# A nanobody against a Haliscomenobacter acetyltransferase

This site posed a problem of mixed chemistry. Aromatic and aliphatic side chains on the target's helices and strands lay among charged and polar groups, so a binder had to cover greasy surface without stranding groups that need water or a partner. The target was a GCN5-related N-acetyltransferase from Haliscomenobacter. All structures and outcomes here reflect a prediction model's reading of the interface, and none was measured in a laboratory.

Target sequence: MIRIERVFPKDILTLQKVVKETYLPYFRYLWHDEGKAYLAAMNDLFVLNQHLQNPFNQYYFACNEQGEILGYLKIILFAPVPEEDLPLALCIDKLYLYEAARGKGIGKALMNFAETKAREEDPQINCLWLRVMDSNPYNLDFYAKHGFNVLHKRWLDLPQMKEEYRGILTMVKKI

Starting nanobody: QVQLQESGGGLVQPGGSLRLSCAASGTTISDHFMGWYRQAPGKERELVASIELFGIKLYAESVEGRFTISRDNVKNTLYLQMNSLKPEDTAMYYCRDYWHGSWGQGTQVTVSS

Numbering runs sequentially along each chain, without antibody conventions. Every mutation was in the binder, and each trial was compared with the current lead, initially the starting nanobody.

## The helical face and its flanks

Trial 1, E52F/L53M, was predicted to bind far worse. Binder Glu52 had hydrogen-bonded to target His51 and formed a salt bridge with Lys74, despite lying near the like-charged Asp93. Binder Leu53 had rested against target Tyr38 and Met42. The variant could not be placed reliably. Phenylalanine cannot replace a carboxylate's polar bonds, a plausible cause, though the methionine may also have mattered.

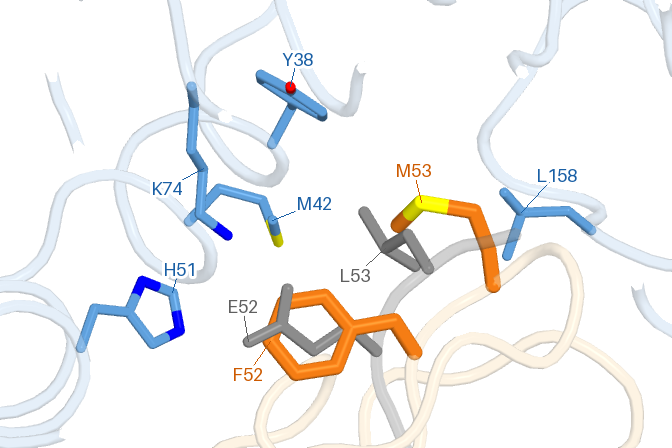
E52F/L53M overlaid on the earlier pose near target Tyr38, Met42, His51 and Lys74, with old side chains gray, new ones orange and target residues blue. Only one of the repeated predictions is pictured each time, with dashes for its possible hydrogen bonds; a bond that most other predictions lack is treated as absent in the text.

With F33R/Y98N in trial 2, predicted binding was improved. Binder Phe33 had covered target Ala41, Met42 and Val47; arginine kept the Met42 contact and hydrogen-bonded to the Ala41 backbone. The smaller Asn98 still touched target Val47, as tyrosine had. Aromatic bulk at these positions thus seemed dispensable, although neither mutation could be credited alone. Both entered the current lead.

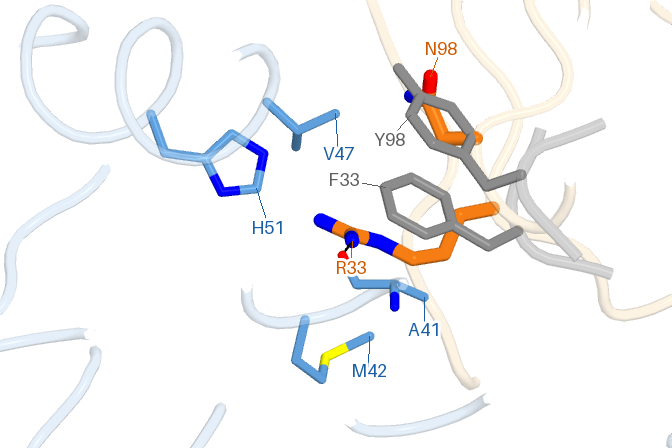
F33R/Y98N beside target Ala41, Met42, Val47 and His51.

Trial 3 introduced D31Y/L58D/N98Y, and predicted affinity was far lower. No dependable pose emerged. Binder Asp31 had formed a salt bridge with target Arg154 and a hydrogen bond to the Asp157 backbone, and tyrosine removed its charge. Meanwhile, binder Leu58, which had lain against target His51, Asn54 and Asn57, became an acid, and position 98 regained its ring. Any of these could have contributed.

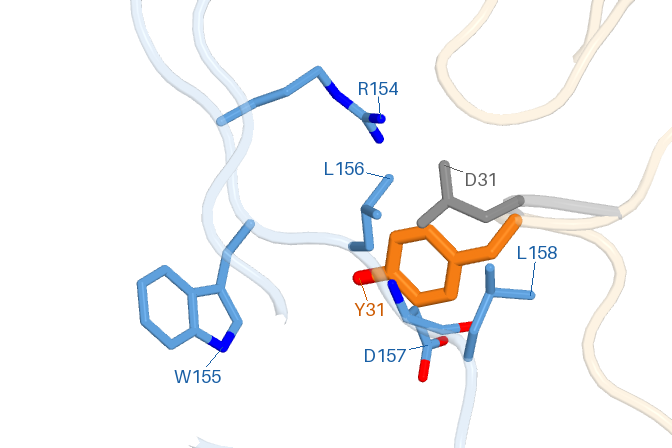
D31Y superimposed on the earlier pose, beside target Arg154 through Leu158.

T28Y/R33L, in trial 4, was predicted to diminish binding. Binder Thr28 had only grazed target Asp157, and tyrosine found no stable partner. Leu33 could not make arginine's hydrogen bond and merely brushed target Ala41 and Met42. Binder Ser30 also lost its hydrogen bond to Asp157. The added hydrophobic groups apparently offered little to offset these losses.

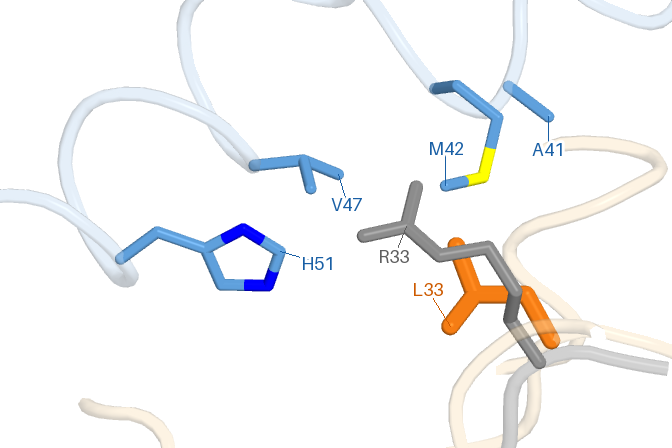
R33L near target Ala41, Met42, Val47 and His51.

In trial 5, L58H/N98M proved far inferior by the score. Histidine put a polar ring where binder Leu58 had fitted against target His51, Asn54 and Asn57, while methionine lengthened the side chain facing target Val47. Either could have disturbed the fit, but the pose was too uncertain to show how.

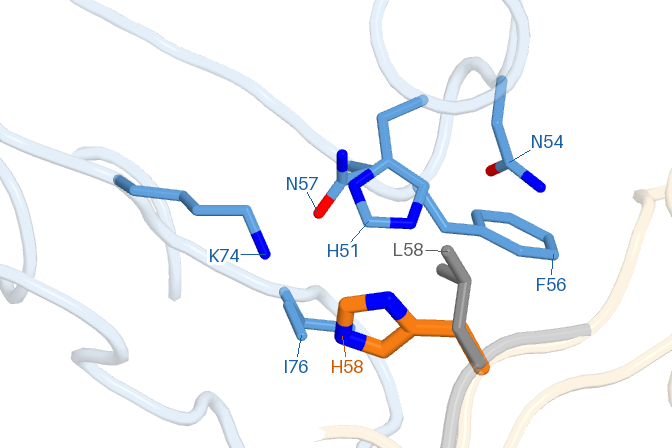
L58H laid onto the earlier pose among target His51, Asn54, Phe56, Asn57 and Ile76.

## The edge around target Arg154 and Asp157

Trial 6, T28R/K57T, was predicted to boost binding. Where binder Thr28 had hardly reached target Asp157, the long, positive arginine formed a salt bridge. Binder position 57 stayed peripheral, with lysine skimming target Ile76 and Ala79 and threonine skimming Ile76 and Pro80. The new charge pair was the likelier explanation, though it was not tested alone. Both mutations were carried forward.

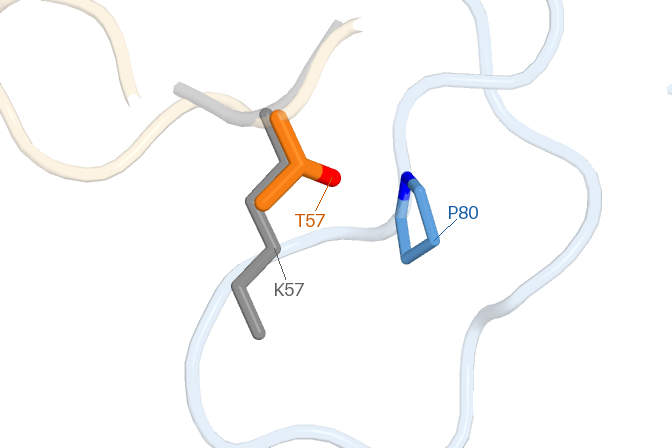
K57T next to target Pro80.

Predicted binding was sharply reduced by H32M/F54I/Y59R in trial 7, which yielded no trustworthy pose. Binder His32 had made only glancing contact with target Leu158, and Tyr59 had bonded to target Asn54 through its backbone. Binder Phe54 had been more deeply engaged, lying against target Arg131, Leu156 and Ile168, with a backbone hydrogen bond to Arg131. A shorter, branched isoleucine might not fill that space, making it a reasonable suspect.

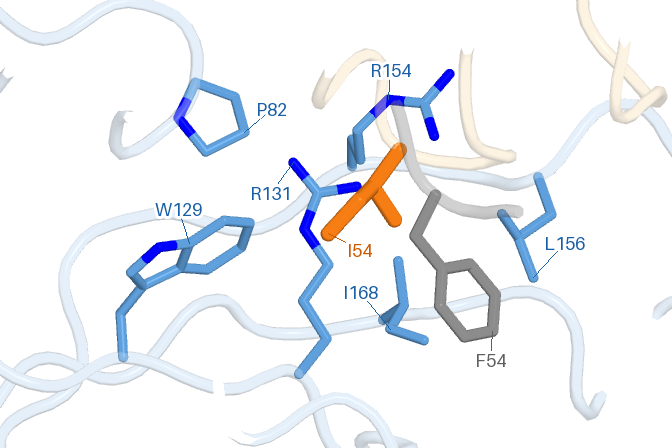
F54I overlaid on the earlier pose near target Trp129, Arg131, Leu156 and Ile168.

The trial 8 variant, S30M/D31F/R33Y, was predicted to bind much worse. Binder Met30 lost serine's hydrogen bond to target Asp157. Phe31 still lay along target Leu156, Asp157 and Leu158, but lacked the Arg154 salt bridge and the bond to the Asp157 backbone. Tyr33 gave up the bond to target Ala41 and gained one to His51, while binder Glu52 lost its own to His51. Packing apparently could not substitute for this polar network.

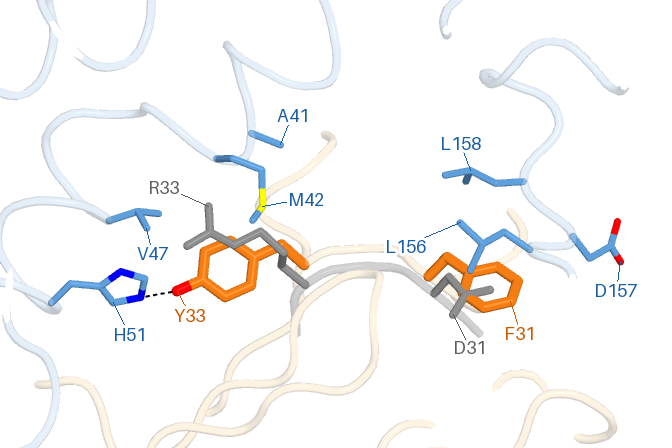
D31F/R33Y with target Met42, Val47, His51 and Leu156 through Leu158.

For D31L/E52Q, trial 9, predicted affinity was far lower, and the binder had no well-defined placement. Leucine could not reproduce binder Asp31's salt bridge to target Arg154. Glutamine could in principle preserve Glu52's hydrogen bond to target His51, but it lacks the negative charge. Every replacement of either acid had accompanied a large predicted loss, suggesting that they mattered, though always alongside other mutations.

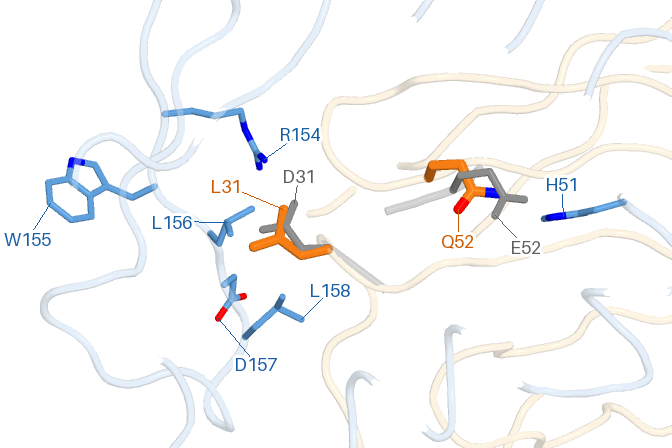
D31L/E52Q placed on the earlier pose, with target His51 and Arg154 through Leu158.

## The strand surface and neighboring helices

Trial 10 brought L53Y/I56H and was predicted to diminish binding greatly. Binder Leu53 had touched target Tyr38, and Ile56 had sat against target Ile76, Cys91, Asp93 and Trp129. Both became rigid, polar rings. Crowding was a possible cause, but there was no reliable pose in which to check it.

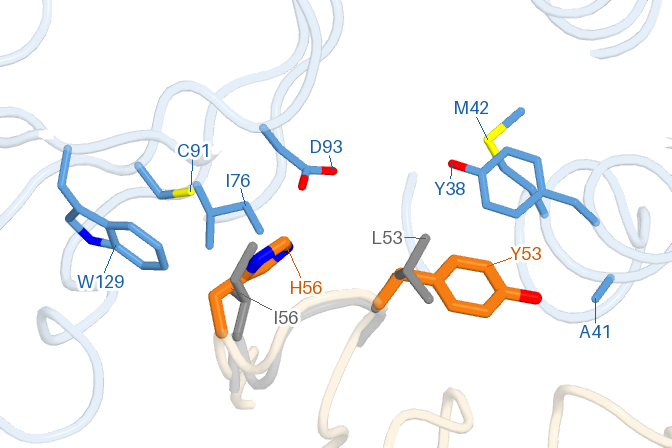
L53Y/I56H among target Tyr38, Met42, Ile76, Cys91, Asp93 and Trp129.

R28T/R96Y, in trial 11, was likewise predicted to bind far worse, with no convincing pose. The mutations removed binder Arg28's salt bridge to target Asp157 and Arg96's to target Asp44; Arg96 had also leaned on target Phe46. Earlier leads had tolerated Thr28, so suspicion fell more heavily on tyrosine at position 96.

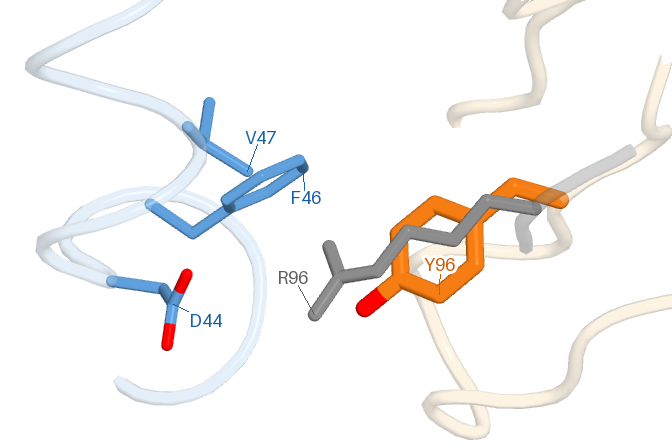
R96Y beside target Asp44, Phe46 and Val47.

In trial 12, predicted binding was reduced by L58P/G101Q. Binder Pro58 abandoned leucine's contacts with target His51, Asn54 and Asn57 and touched Ile76, which binder Ile56 no longer did. Gln101 hydrogen-bonded to the target Ala40 backbone, whereas glycine had only skirted target Asp44. That new bond seemingly did not compensate for the altered CDR2 packing.

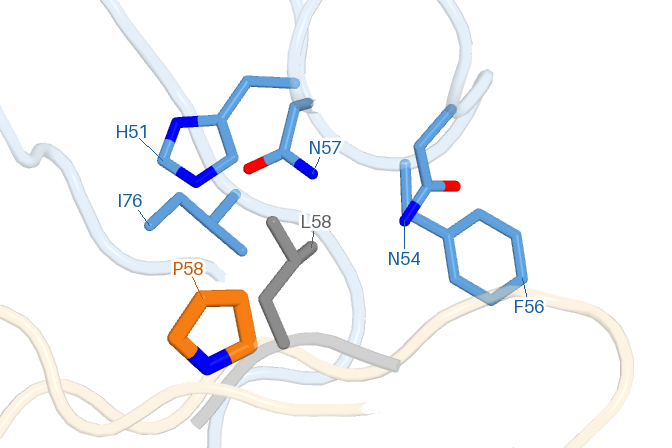
L58P with target His51, Asn54, Phe56, Asn57 and Ile76.

Trial 13, I56P/N98D, was superior by the score and became the current lead. The compact binder Pro56 kept isoleucine's contacts with target Ile76, Cys91 and Trp129 but no longer pressed on Asp93. Asp98 only brushed target Ala41 and Val47, loosening asparagine's contact with the latter. Less hydrophobic bulk beside the target's Asp93 carboxylate may have helped, but the contacts did not clearly explain the gain.

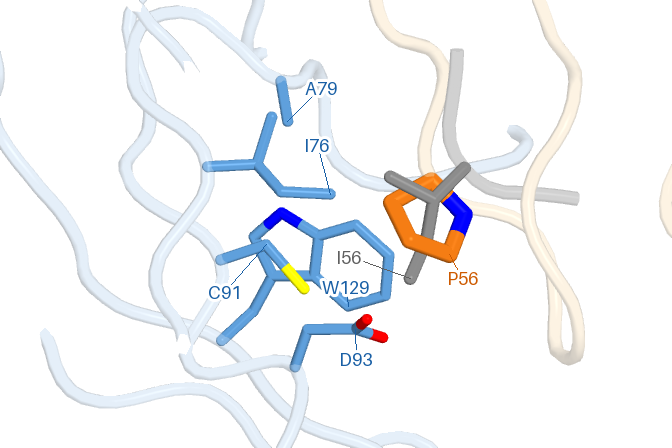
I56P facing target Ile76, Cys91, Asp93 and Trp129.

With R33T/G55R in trial 14, predicted affinity was much lower, and the pose was unresolved. Threonine replaced binder Arg33, which had bonded to the target Ala41 backbone and touched Met42 and Val47. Binder Gly55 had lain lightly against target Pro82, Trp129 and Arg131. Arginine there could have crowded the loop or been repelled by Arg131.

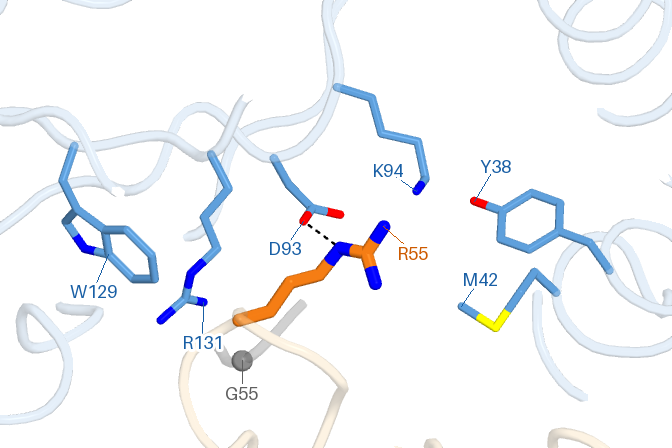
G55R near target Asp93, Lys94, Trp129 and Arg131.

R33H/Y59R left predicted binding essentially unchanged in trial 15, and the current lead stayed. Binder His33 kept only the contact with target Met42. Arg59 retained the backbone bond to target Asn54 and added a hydrogen bond to the target Phe78 backbone. Binder Glu52 regained its Lys74 salt bridge, while Arg96 lost its own to Asp44, so gains and losses may have cancelled. This tolerance suggested that Y59R alone had not caused the drop in trial 7.

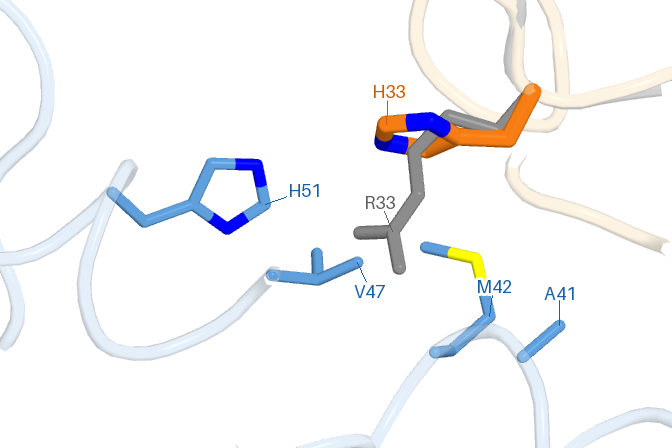
R33H beside target Ala41, Met42, Val47 and His51.

Trial 16, R33P/P56G/D98N, was predicted to bind better, and its mutations were kept. Binder Pro33 gave up the bond to target Ala41 and scarcely touched Met42, while Gly56 only skimmed target Ile76, Cys91 and Trp129. Asn98 restored contact with target Val47. Binder Glu52 now formed the Lys74 salt bridge and reached Ile76, and Trp99 regained target Leu158. Smaller residues may have let their neighbors settle, though no mutation was isolated.

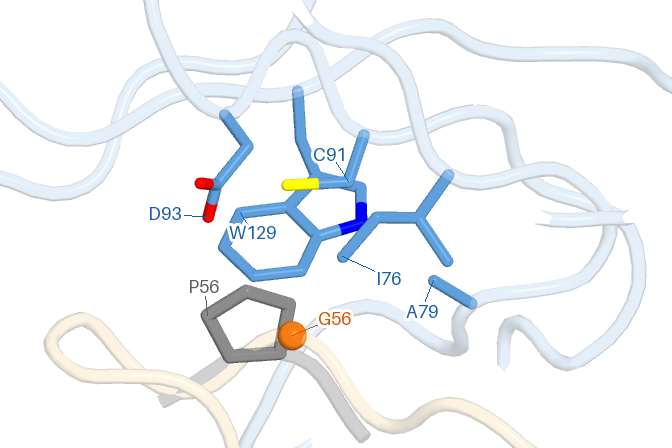
P56G near target Ile76, Cys91, Asp93 and Trp129.

## What the target wants from a binder

The best design came from trial 16 and carried T28R/F33P/I56G/K57T/Y98N relative to the start. Its predicted binding was greatly improved over the starting nanobody, and its interface was modelled with confidence.

Final nanobody: QVQLQESGGGLVQPGGSLRLSCAASGTRISDHPMGWYRQAPGKERELVASIELFGGTLYAESVEGRFTISRDNVKNTLYLQMNSLKPEDTAMYYCRDNWHGSWGQGTQVTVSS

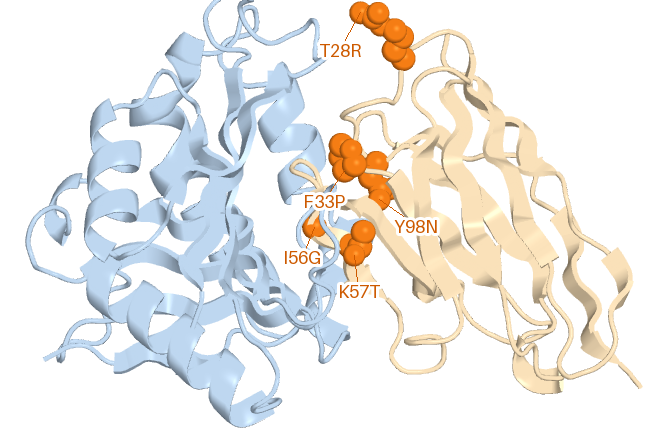
The whole final complex, with the target pale blue, the binder pale orange and side chains that differ from the start as orange spheres.

The predictions favored matched polar partners: binder Arg28 and Ser30 for target Asp157, Asp31 for target Arg154, Glu52 for target His51 and Lys74, and Arg96 for target Asp44.

They also favored retaining the hydrophobic contacts. Binder Leu53 met target Tyr38 and Met42, Phe54 met target Leu156 and Ile168, and Leu58 met target Phe56 and Ile76. Binder Trp99 lay among target Trp31, Tyr38 and Leu158, and framework Tyr37 and Trp103 covered target Phe46, although these three binder residues were never varied.

Elsewhere, the predictions favored proline or glycine at binder position 56 and a small polar side chain at 98. Position 33 accepted arginine, histidine or proline, with no simple size rule. They disfavored variants that neutralized Asp31, Glu52 or Arg96, replaced Leu58, or added bulk at positions 53, 55 and 56. Because mutations always came in groups, each of these preferences remained an inference.